# Reading a mostly greasy helical groove with a polar rim: notes on a minibinder

The chemical problem here is a mixed surface. The target, a DUF924 domain-containing protein from Burkholderiales, offers a groove lined with leucine, phenylalanine and tryptophan, bordered by histidines, an arginine and a flexible-looking glycine-rich tail. A binder has to fill the greasy part without stranding charge in it, and still satisfy the polar edge.

Target sequence: MTGGQRQFAYLPFDHAEDLAHQRTAGQLFQQLAADAPALAGLADWAQRHHDIVARFGRFPHRNAALGRPSTAEELAFLQTPGSGF

Starting binder, 87 residues: NMSKKQIAKLLEAIGILVRNMMEPEGLDVKELEKFMEKAIELAENGSEKELREAIEDLKKFLEEIIPKLPPENQKKIREVIKILENL

Predicted structure:
């Protein structure tokens, strides 16, 4: 590992709540699932990740652990049974 | 059968999904990233035996994190492990 482009392993970690990263993951799973039906469940899972970030710009279930306040809409979402992963 | 390029793309996509499962639980993703980087490198440039060994190591790591995840995510990681077993 050299220089500033790869100095932080957690930089991809910091982008997990980036809609562009979630869109890329969803597209890759959809492309792979088109040729391998066994991957359809994972493509659906990736779509769920994408949809949460598209709606809120972040994963609301992480707010408490990250010390960030939830919005009223996020609090309502967190009351649903599928709001976590 | 998947090509080496397709296997590497699948591993990249798996890495993003698993990291998104681990981060909300406060789990350390450094080990995941090490296992994923090694598996992706070997998918592109390694022998079948080398890749299979790296995937086995990744699989064992995933098995260790399963009990730390919510039940729905445990099911999804087991599905990932099943796919890895068939590479």
């Amino acid at each position: 590992m050299t220089g500033g482009q790869r100095q932080f392993a957690y930089l991809p970690f910091d982008h997990a709540e980036d809609l562009a990263h979630q869109r890329t993951a969803g597209q890759l799973f959809q492309q792979l699932a088109a040729d391998a039906p066994a991957l359809a469940g994972l493509a659906d899972w990736a779509q769920r990740h994408h949809d949460i970030v598209a709606r809120f710009g972040r994963f609301p279930h992480r707010n408490a652990a990250l010390g960030r306040p939830s919005t009223a809409e996020e609090l309502a979402f967190l009351q649903t049974p599928g709001s976590g992963f | 059968n998947m090509s080496k390029k397709q296997i590497a793309k699948l591993l990249e996509a798996i890495g993003i999904l698993v990291r998104n499962m681990m981060e909300p639980e406060g789990l350390d993703v450094k080990e995941l990233e090490k296992f994923m980087e090694k598996a992706i490198e070997l998918a592109e440039n390694g022998s079948e035996k080398e890749l299979r060994e790296a995937i086995e190591d990744l699989k064992k790591f995933l098995e260790e994190i399963i009990p730390k995840l919510p039940p729905e995510n445990q099911k999804k990681i087991r599905e990932v492990i099943k796919i890895l077993e068939n590479l």

Structures and outcomes alike are computed: what follows are predicted shifts in binding, and nobody has measured them.

In the starting model, binder helix 1 does most of the work. Its L10, A13, I14, I16, L17 and M21 face the target's A25, F29, L32, L39, W45 and H49, while N20 hydrogen-bonds to target Q22. Binder helix 4 adds V80 and I83 against target L39 and L42, and N73 and K76 near target W45.

## Helix 1 over F29

The first mutant is A13D + P24Q. Both positions are on helix 1: A13 packs on target F29, and P24 on target H61 and R62. Predicted affinity falls, and the current lead stays. The model settles on no trustworthy pose, so there are no new contacts to read; a plausible reason is that D13 puts a charge beside an aromatic ring.

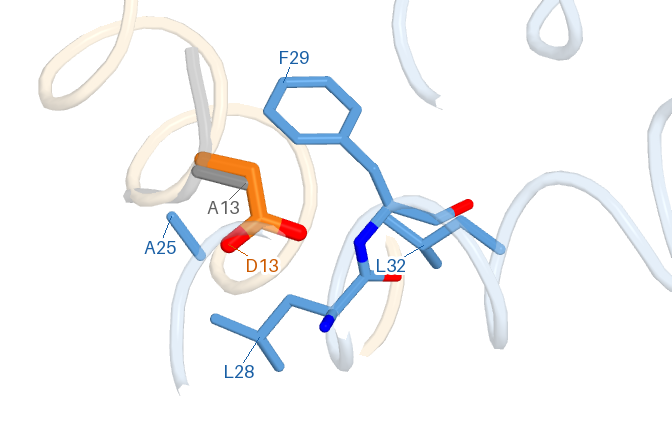
A13D, with the variant laid onto the earlier pose, near target A25, L28, F29 and L32; old side chain gray, new one orange, target residues blue. These views use one predicted model apiece and draw its polar contacts as dashes; a bond that most other predictions lack is treated as absent in the text.

Next comes K9F + A13V + L17F, all on helix 1. K9 only grazes target L28 and L32, A13 packs on F29, and L17 reaches F29, W45 and H49. This mutant is predicted to bind more weakly than the current lead, which is kept. Its placement is again uncertain. All three side chains grow, so crowding is a fair guess, but no single change can be blamed.

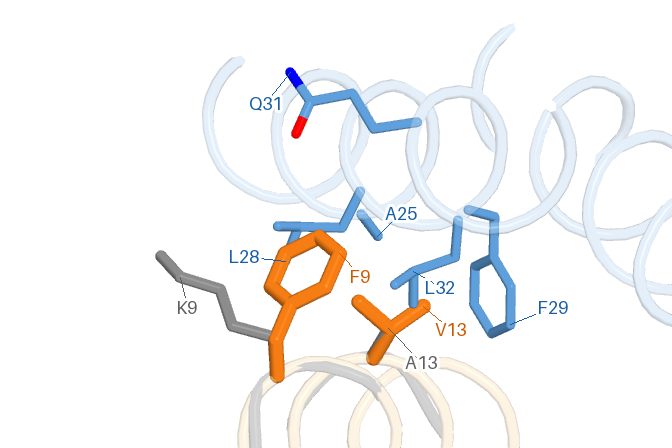
K9F and A13V, with the variant laid onto the earlier pose, near target A25, L28, F29, Q31 and L32.

The third mutant is A13W + E23F + P24Q. A13 and P24 have the contacts described above, and E23, also on helix 1, lies loosely near target F13, A16 and R62. The combination is predicted to be deleterious, so the lead is unchanged. No pose is reliable here either. Tryptophan is far larger than alanine, and may simply not fit over F29.

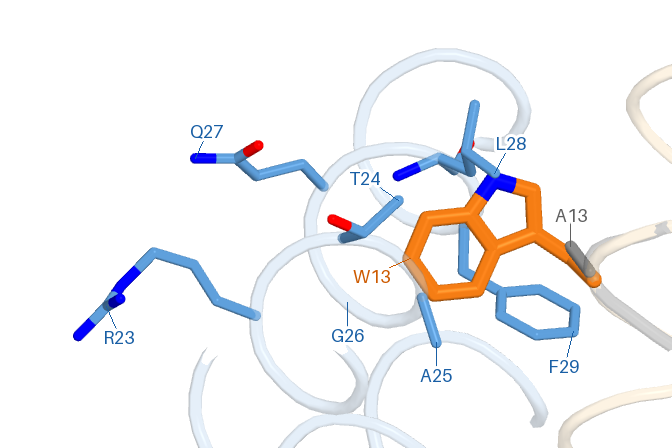
A13W, with the variant laid onto the earlier pose, near target residues R23 to F29.

## Helix 4 beside W45

Now E37K + N73P + K76P. E37, on helix 2, has no steady target contact; on helix 4, N73 packs on target W45 and F85, and K76 on W45. Computed binding goes up by a large margin, and this mutant becomes the current lead. P76 keeps the W45 contact, P73 only brushes G84 and F85, and K9 now packs on target L28. Those contacts don't explain so large a gain, and the three changes can't be separated.

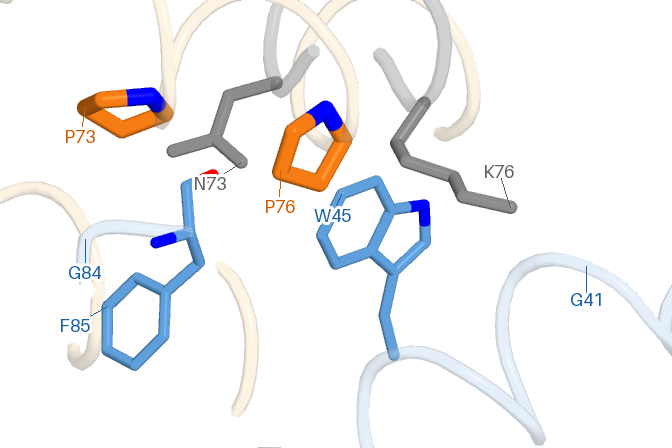
K76P and N73P near target G41, W45, G84 and F85.

E44R + P76L is built on that lead. E44, on helix 2, touches nothing steadily, and P76 packs on target W45. The result is predicted to be neutral, and the lead stands. L76 spreads over target G41, L42 and W45, but the pose shifts and L10 trades F29 and L32 for L28. Gains on one side may be paid for on the other.

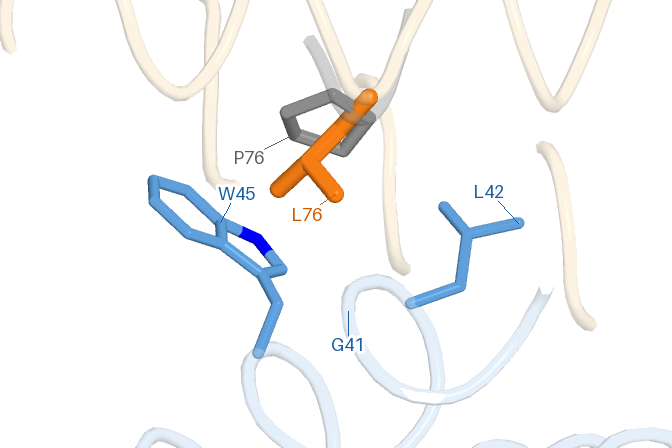
P76L near target G41, L42 and W45, with the old binder laid onto the new pose.

In E23K + E72Y, E23 on helix 1 sits near target D14, A16 and R62, while E72 on helix 4 packs on target G84 and F85. Predicted affinity drops far below the current lead, which is retained. The pose can't be trusted. One likely contributor is charge: K23 would bring a positive side chain towards the positive R62.

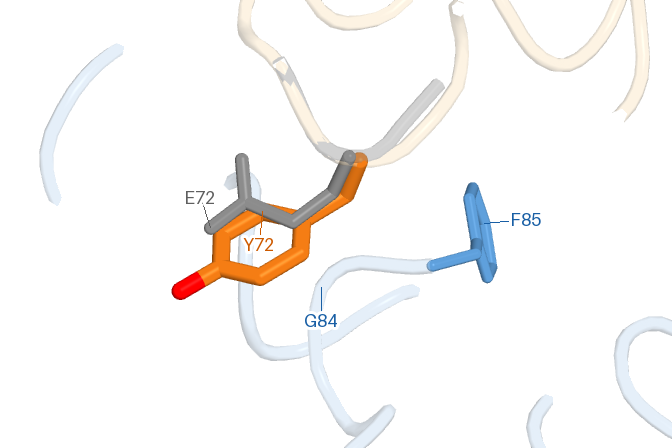
E72Y, with the variant laid onto the earlier pose, near target G84 and F85.

L10M + P76E touches both helices: L10 packs on target F29, L32 and L39, and P76 on W45. It is predicted to bind much more weakly, leaving the lead in place. Again no dependable pose emerges. E76 would set a charge against W45, where the uncharged L76 was tolerated, though L10M could share the blame.

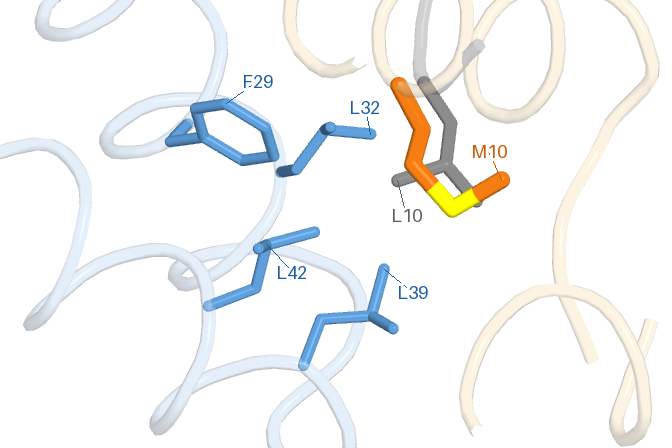
L10M near target F29, L32, L39 and L42.

## The L28 edge and the polar rim

K9F + E12Q + I40M works at the edge of the groove. On helix 1, K9 packs on target L28 and E12 lightly touches T24 and L28; I40, on helix 2, has no steady contact. Computed binding goes down, and the lead holds. F9 still packs on L28, Q12 keeps only a light touch on T24, and M40 brushes F13. Contacts change too little to explain the loss.

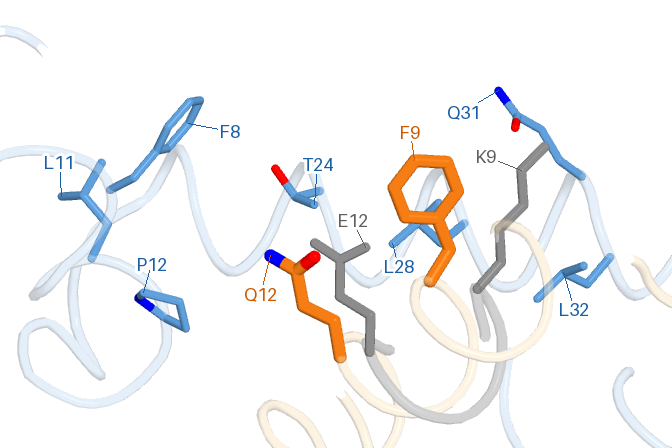
E12Q and K9F near target F8, L11, P12, T24, L28, Q31 and L32.

In A13G + N20A + E23R, all on helix 1, A13 packs on target L28 and F29, N20 hydrogen-bonds to Q22 and H49 and packs on H49 and F59, and E23 sits near D14, A16 and R62. Predicted affinity is lower, so the lead remains. A20 only grazes Q22 and H49, G13 makes looser contact, and R23 is left near D14. The pose shifts: E25 gains a salt bridge with R62, but L17 loses L42. Losing N20's hydrogen bonds probably hurts.

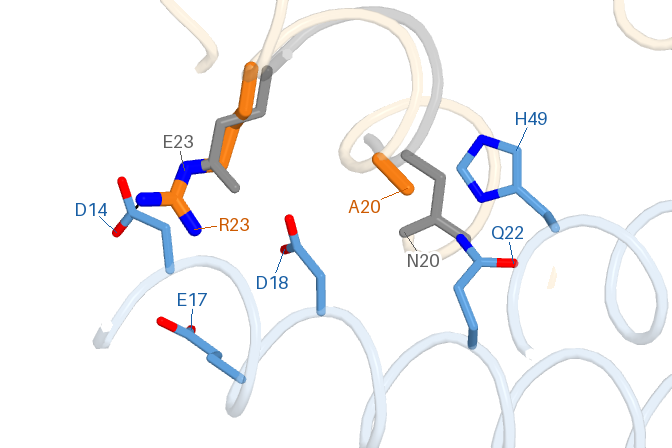
E23R and N20A near target D14, E17, D18, Q22 and H49, with the old binder laid onto the new pose.

P24N is a single change at the far end of helix 1, where P24 packs on target R62. On its own it is predicted to be deleterious, and it isn't carried forward. Yet N24 hydrogen-bonds to target H49, H61 and R62. N20's backbone also bonds to R62, and P73 packs on W45. The pose shifts, though, costing K9 its L28 contact and L10 its packing on F29 and L32, which may outweigh the polar gains.

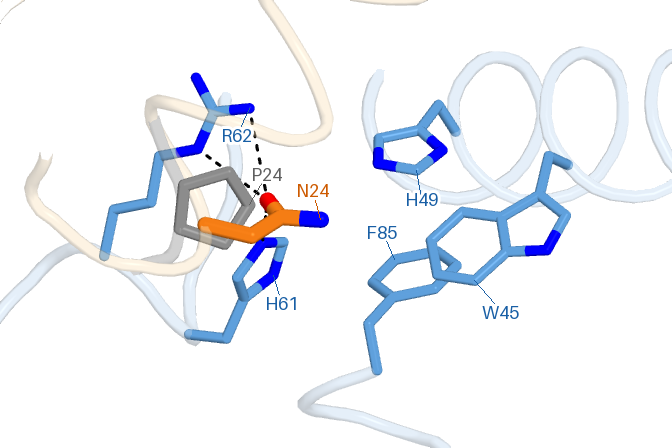
P24N near target W45, H49, H61, R62 and F85, with the old binder laid onto the new pose.

E12I is also a single change on helix 1, where E12 just touches target T24 and L28. This mutant is predicted to bind more tightly and becomes the current lead. I12 packs on target P12 and L28, I16 also reaches P12, and M36 packs on F13. A greasy side chain likely suits this nonpolar patch better than a charged one.

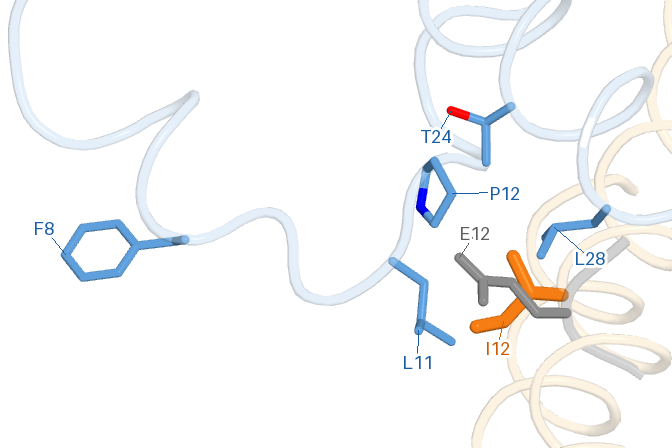
E12I near target F8, L11, P12, T24 and L28.

## The middle of the groove and its surroundings

L17E puts glutamate at the middle of helix 1, where L17 packs on target F29, L42 and W45. Predicted affinity falls steeply, and the lead stays. E17 does hydrogen-bond to H49 and packs on F29, A46 and H49, but it gives up L42 and W45, and I14 loses F29. A charge in a greasy pocket is the likely cost.

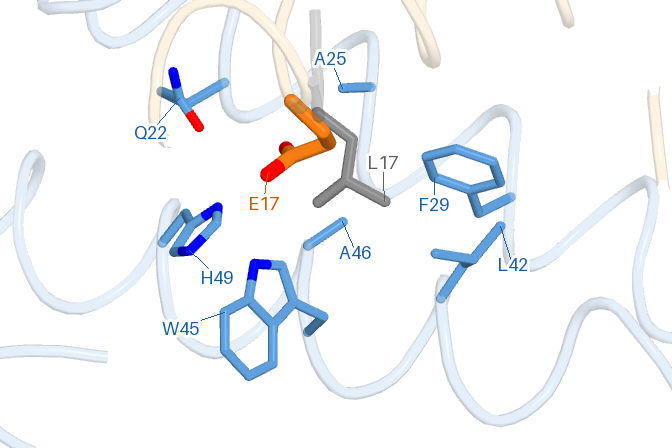
L17E near target Q22, A25, F29, L42, W45, A46 and H49.

P24N + E33K + E72K spans three helices. P24 packs on target H61 and R62, E33 on helix 2 packs on F13, and E72 on helix 4 lightly touches W45. This one lands level with the current lead, which is kept. N24 packs on F59, H61, R62 and F85, and K33 stays on F13. K72 packs on W45 and F85 but sits close to the like-charged R48, which may cancel some benefit.

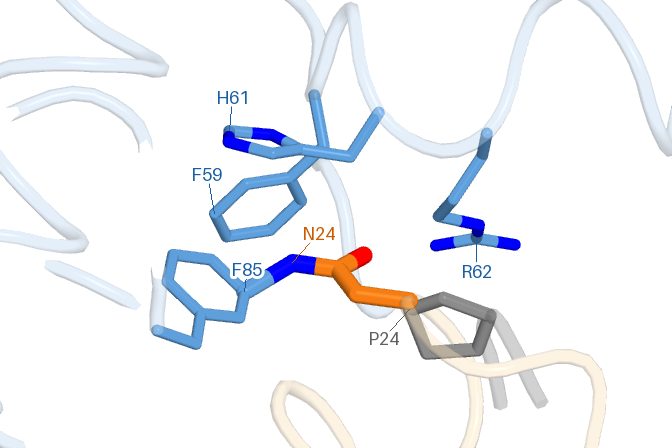
P24N near target F59, H61, R62 and F85.

In N20L + P24M + P76L, N20 hydrogen-bonds to target Q22 and H49, P24 packs on H61 and R62, and P76 packs on W45. Computed binding goes down sharply, and the lead is unchanged. The binder adopts a different pose: L20 packs on L19 and F29, M24 on A16, W45, H49 and F59, and L76 on G41, L42 and W45. Leucine can't replace N20's side-chain hydrogen bonds, a probable part of the loss.

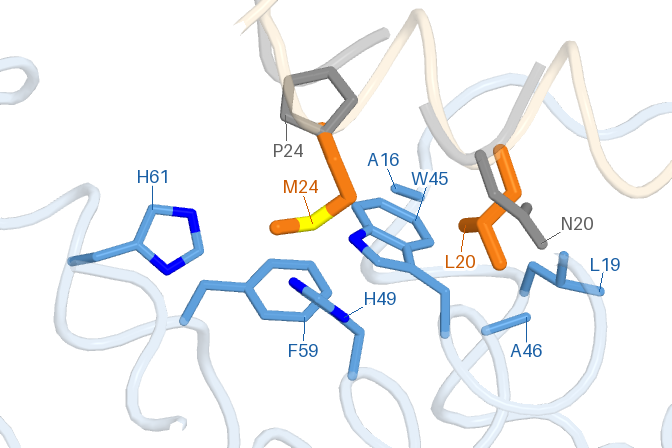
N20L and P24M near target A16, L19, W45, A46, H49, F59 and H61, with the old binder laid onto the new pose.

M21V + P24Q stays on helix 1, where M21 packs on target W45 and H49, and P24 on H61 and R62. It is predicted to bind far more weakly; the lead remains. Q24 packs on H61 and hydrogen-bonds to the backbone of G84, but V21 merely brushes F85. Valine is smaller than methionine, which may explain the lost W45 and H49 contacts.

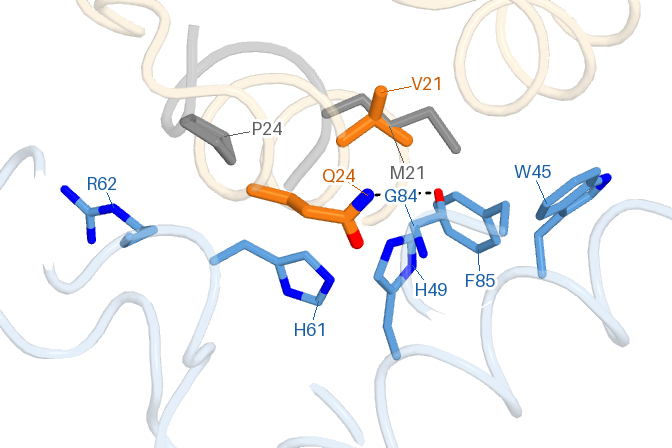
P24Q and M21V near target W45, H49, H61, R62, G84 and F85.

M36L + V80I swaps one greasy side chain for another at each site: M36 on helix 2 packs on target F13, and V80 on helix 4 on L42. Predicted affinity barely moves, and the lead is retained. L36 and I80 keep those same contacts, and E72 adds packing on F85. Similar size and polarity probably account for the tie.

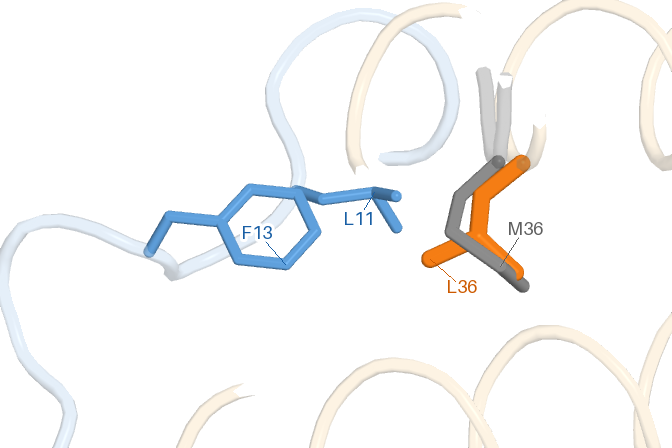
M36L near target L11 and F13.

L10I + E25M + K37E changes three places. L10 packs on target F29, L32 and L39; E25, near the end of helix 1, has no steady contact; K37 on helix 2 packs on L11 and F13. The mutant is predicted to be deleterious, and the lead holds. M25 gains F85 and E37 moves to Q5 and F8, but I10 reaches only L28, and I12 and K9 lose L28. The thinner packing around L10 may be what costs, though the changes came together.

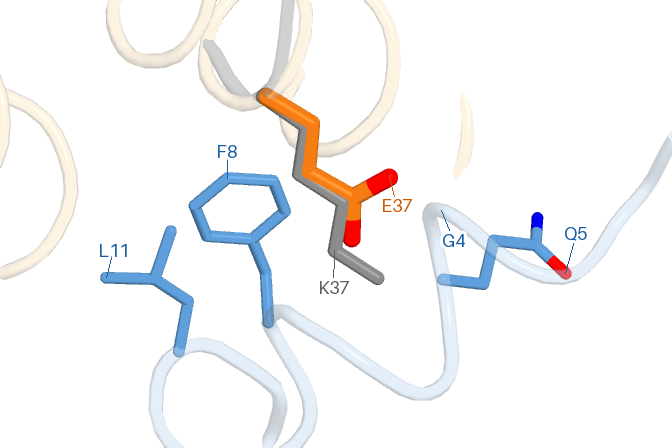
K37E near target G4, Q5, F8 and L11, with the old binder laid onto the new pose.

P24N + E25N pairs two neighbours at the end of helix 1: P24 packs on target H61 and R62, and E25 has no steady contact. Predicted affinity rises, making this the current lead. N24 packs on F59 and H61 and hydrogen-bonds to R62 and the backbone of F85, while N25 hydrogen-bonds to the backbone of G84. M2 also gains L32, and E72 gains G82, at the cost of R19's contact with D14. Small polar side chains seem to suit this rim, but the pair can't be split.

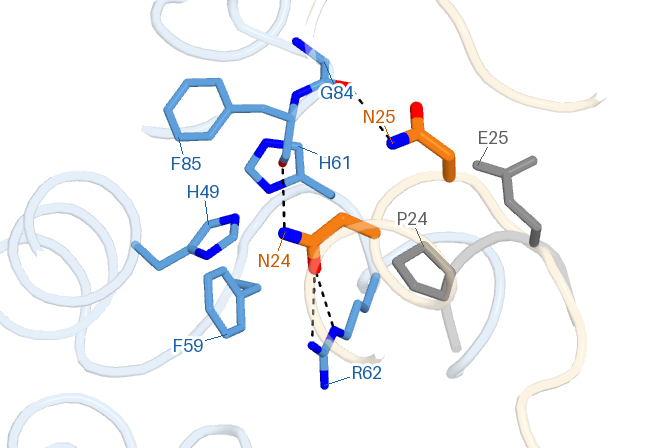
P24N and E25N near target H49, F59, H61, R62, G84 and F85.

## What this target wants from a binder

The overall best is that last lead, carrying E12I, P24N, E25N, E37K, N73P and K76P, with computed binding far above the starting design.

Final binder: NMSKKQIAKLLIAIGILVRNMMENNGLDVKELEKFMKKAIELAENGSEKELREAIEDLKKFLEEIIPKLPPEPQKPIREVIKILENL

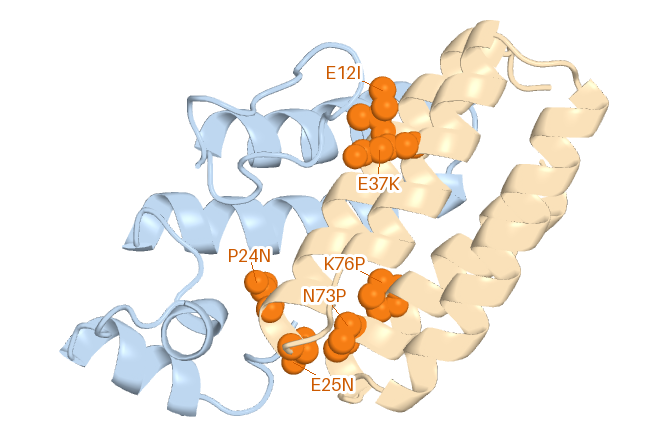
The whole final complex, target pale blue and binder pale orange, with side chains that differ from the start as orange spheres.

The predictions favor a greasy face on helix 1. L17 has the clearest case, since glutamate alone does heavy damage there. L10 and M21 also look worth keeping, though their replacements were only tried in combinations. At position 13, aspartate, valine, tryptophan and glycine all sit in weaker mutants, so small alanine is the safe choice over target F29. Position 12 wants a hydrophobic side chain against target P12 and L28; isoleucine earns that by itself.

At the rim, keep N20 for target Q22 and H49, and keep E23 near target R62; every replacement tried at either position came in a losing combination. Asparagine at 24 depends on context: worse alone in an earlier lead, level in one combination, better alongside E25N. Glutamine there never appears in a winner.

On helix 4, position 76 accepts proline or leucine beside target W45, while glutamate is suspect. V80 and M36 seem to tolerate similar greasy side chains. Above all, avoid placing charge in the groove, and don't count new hydrogen bonds as profit if the helix must shift to make them.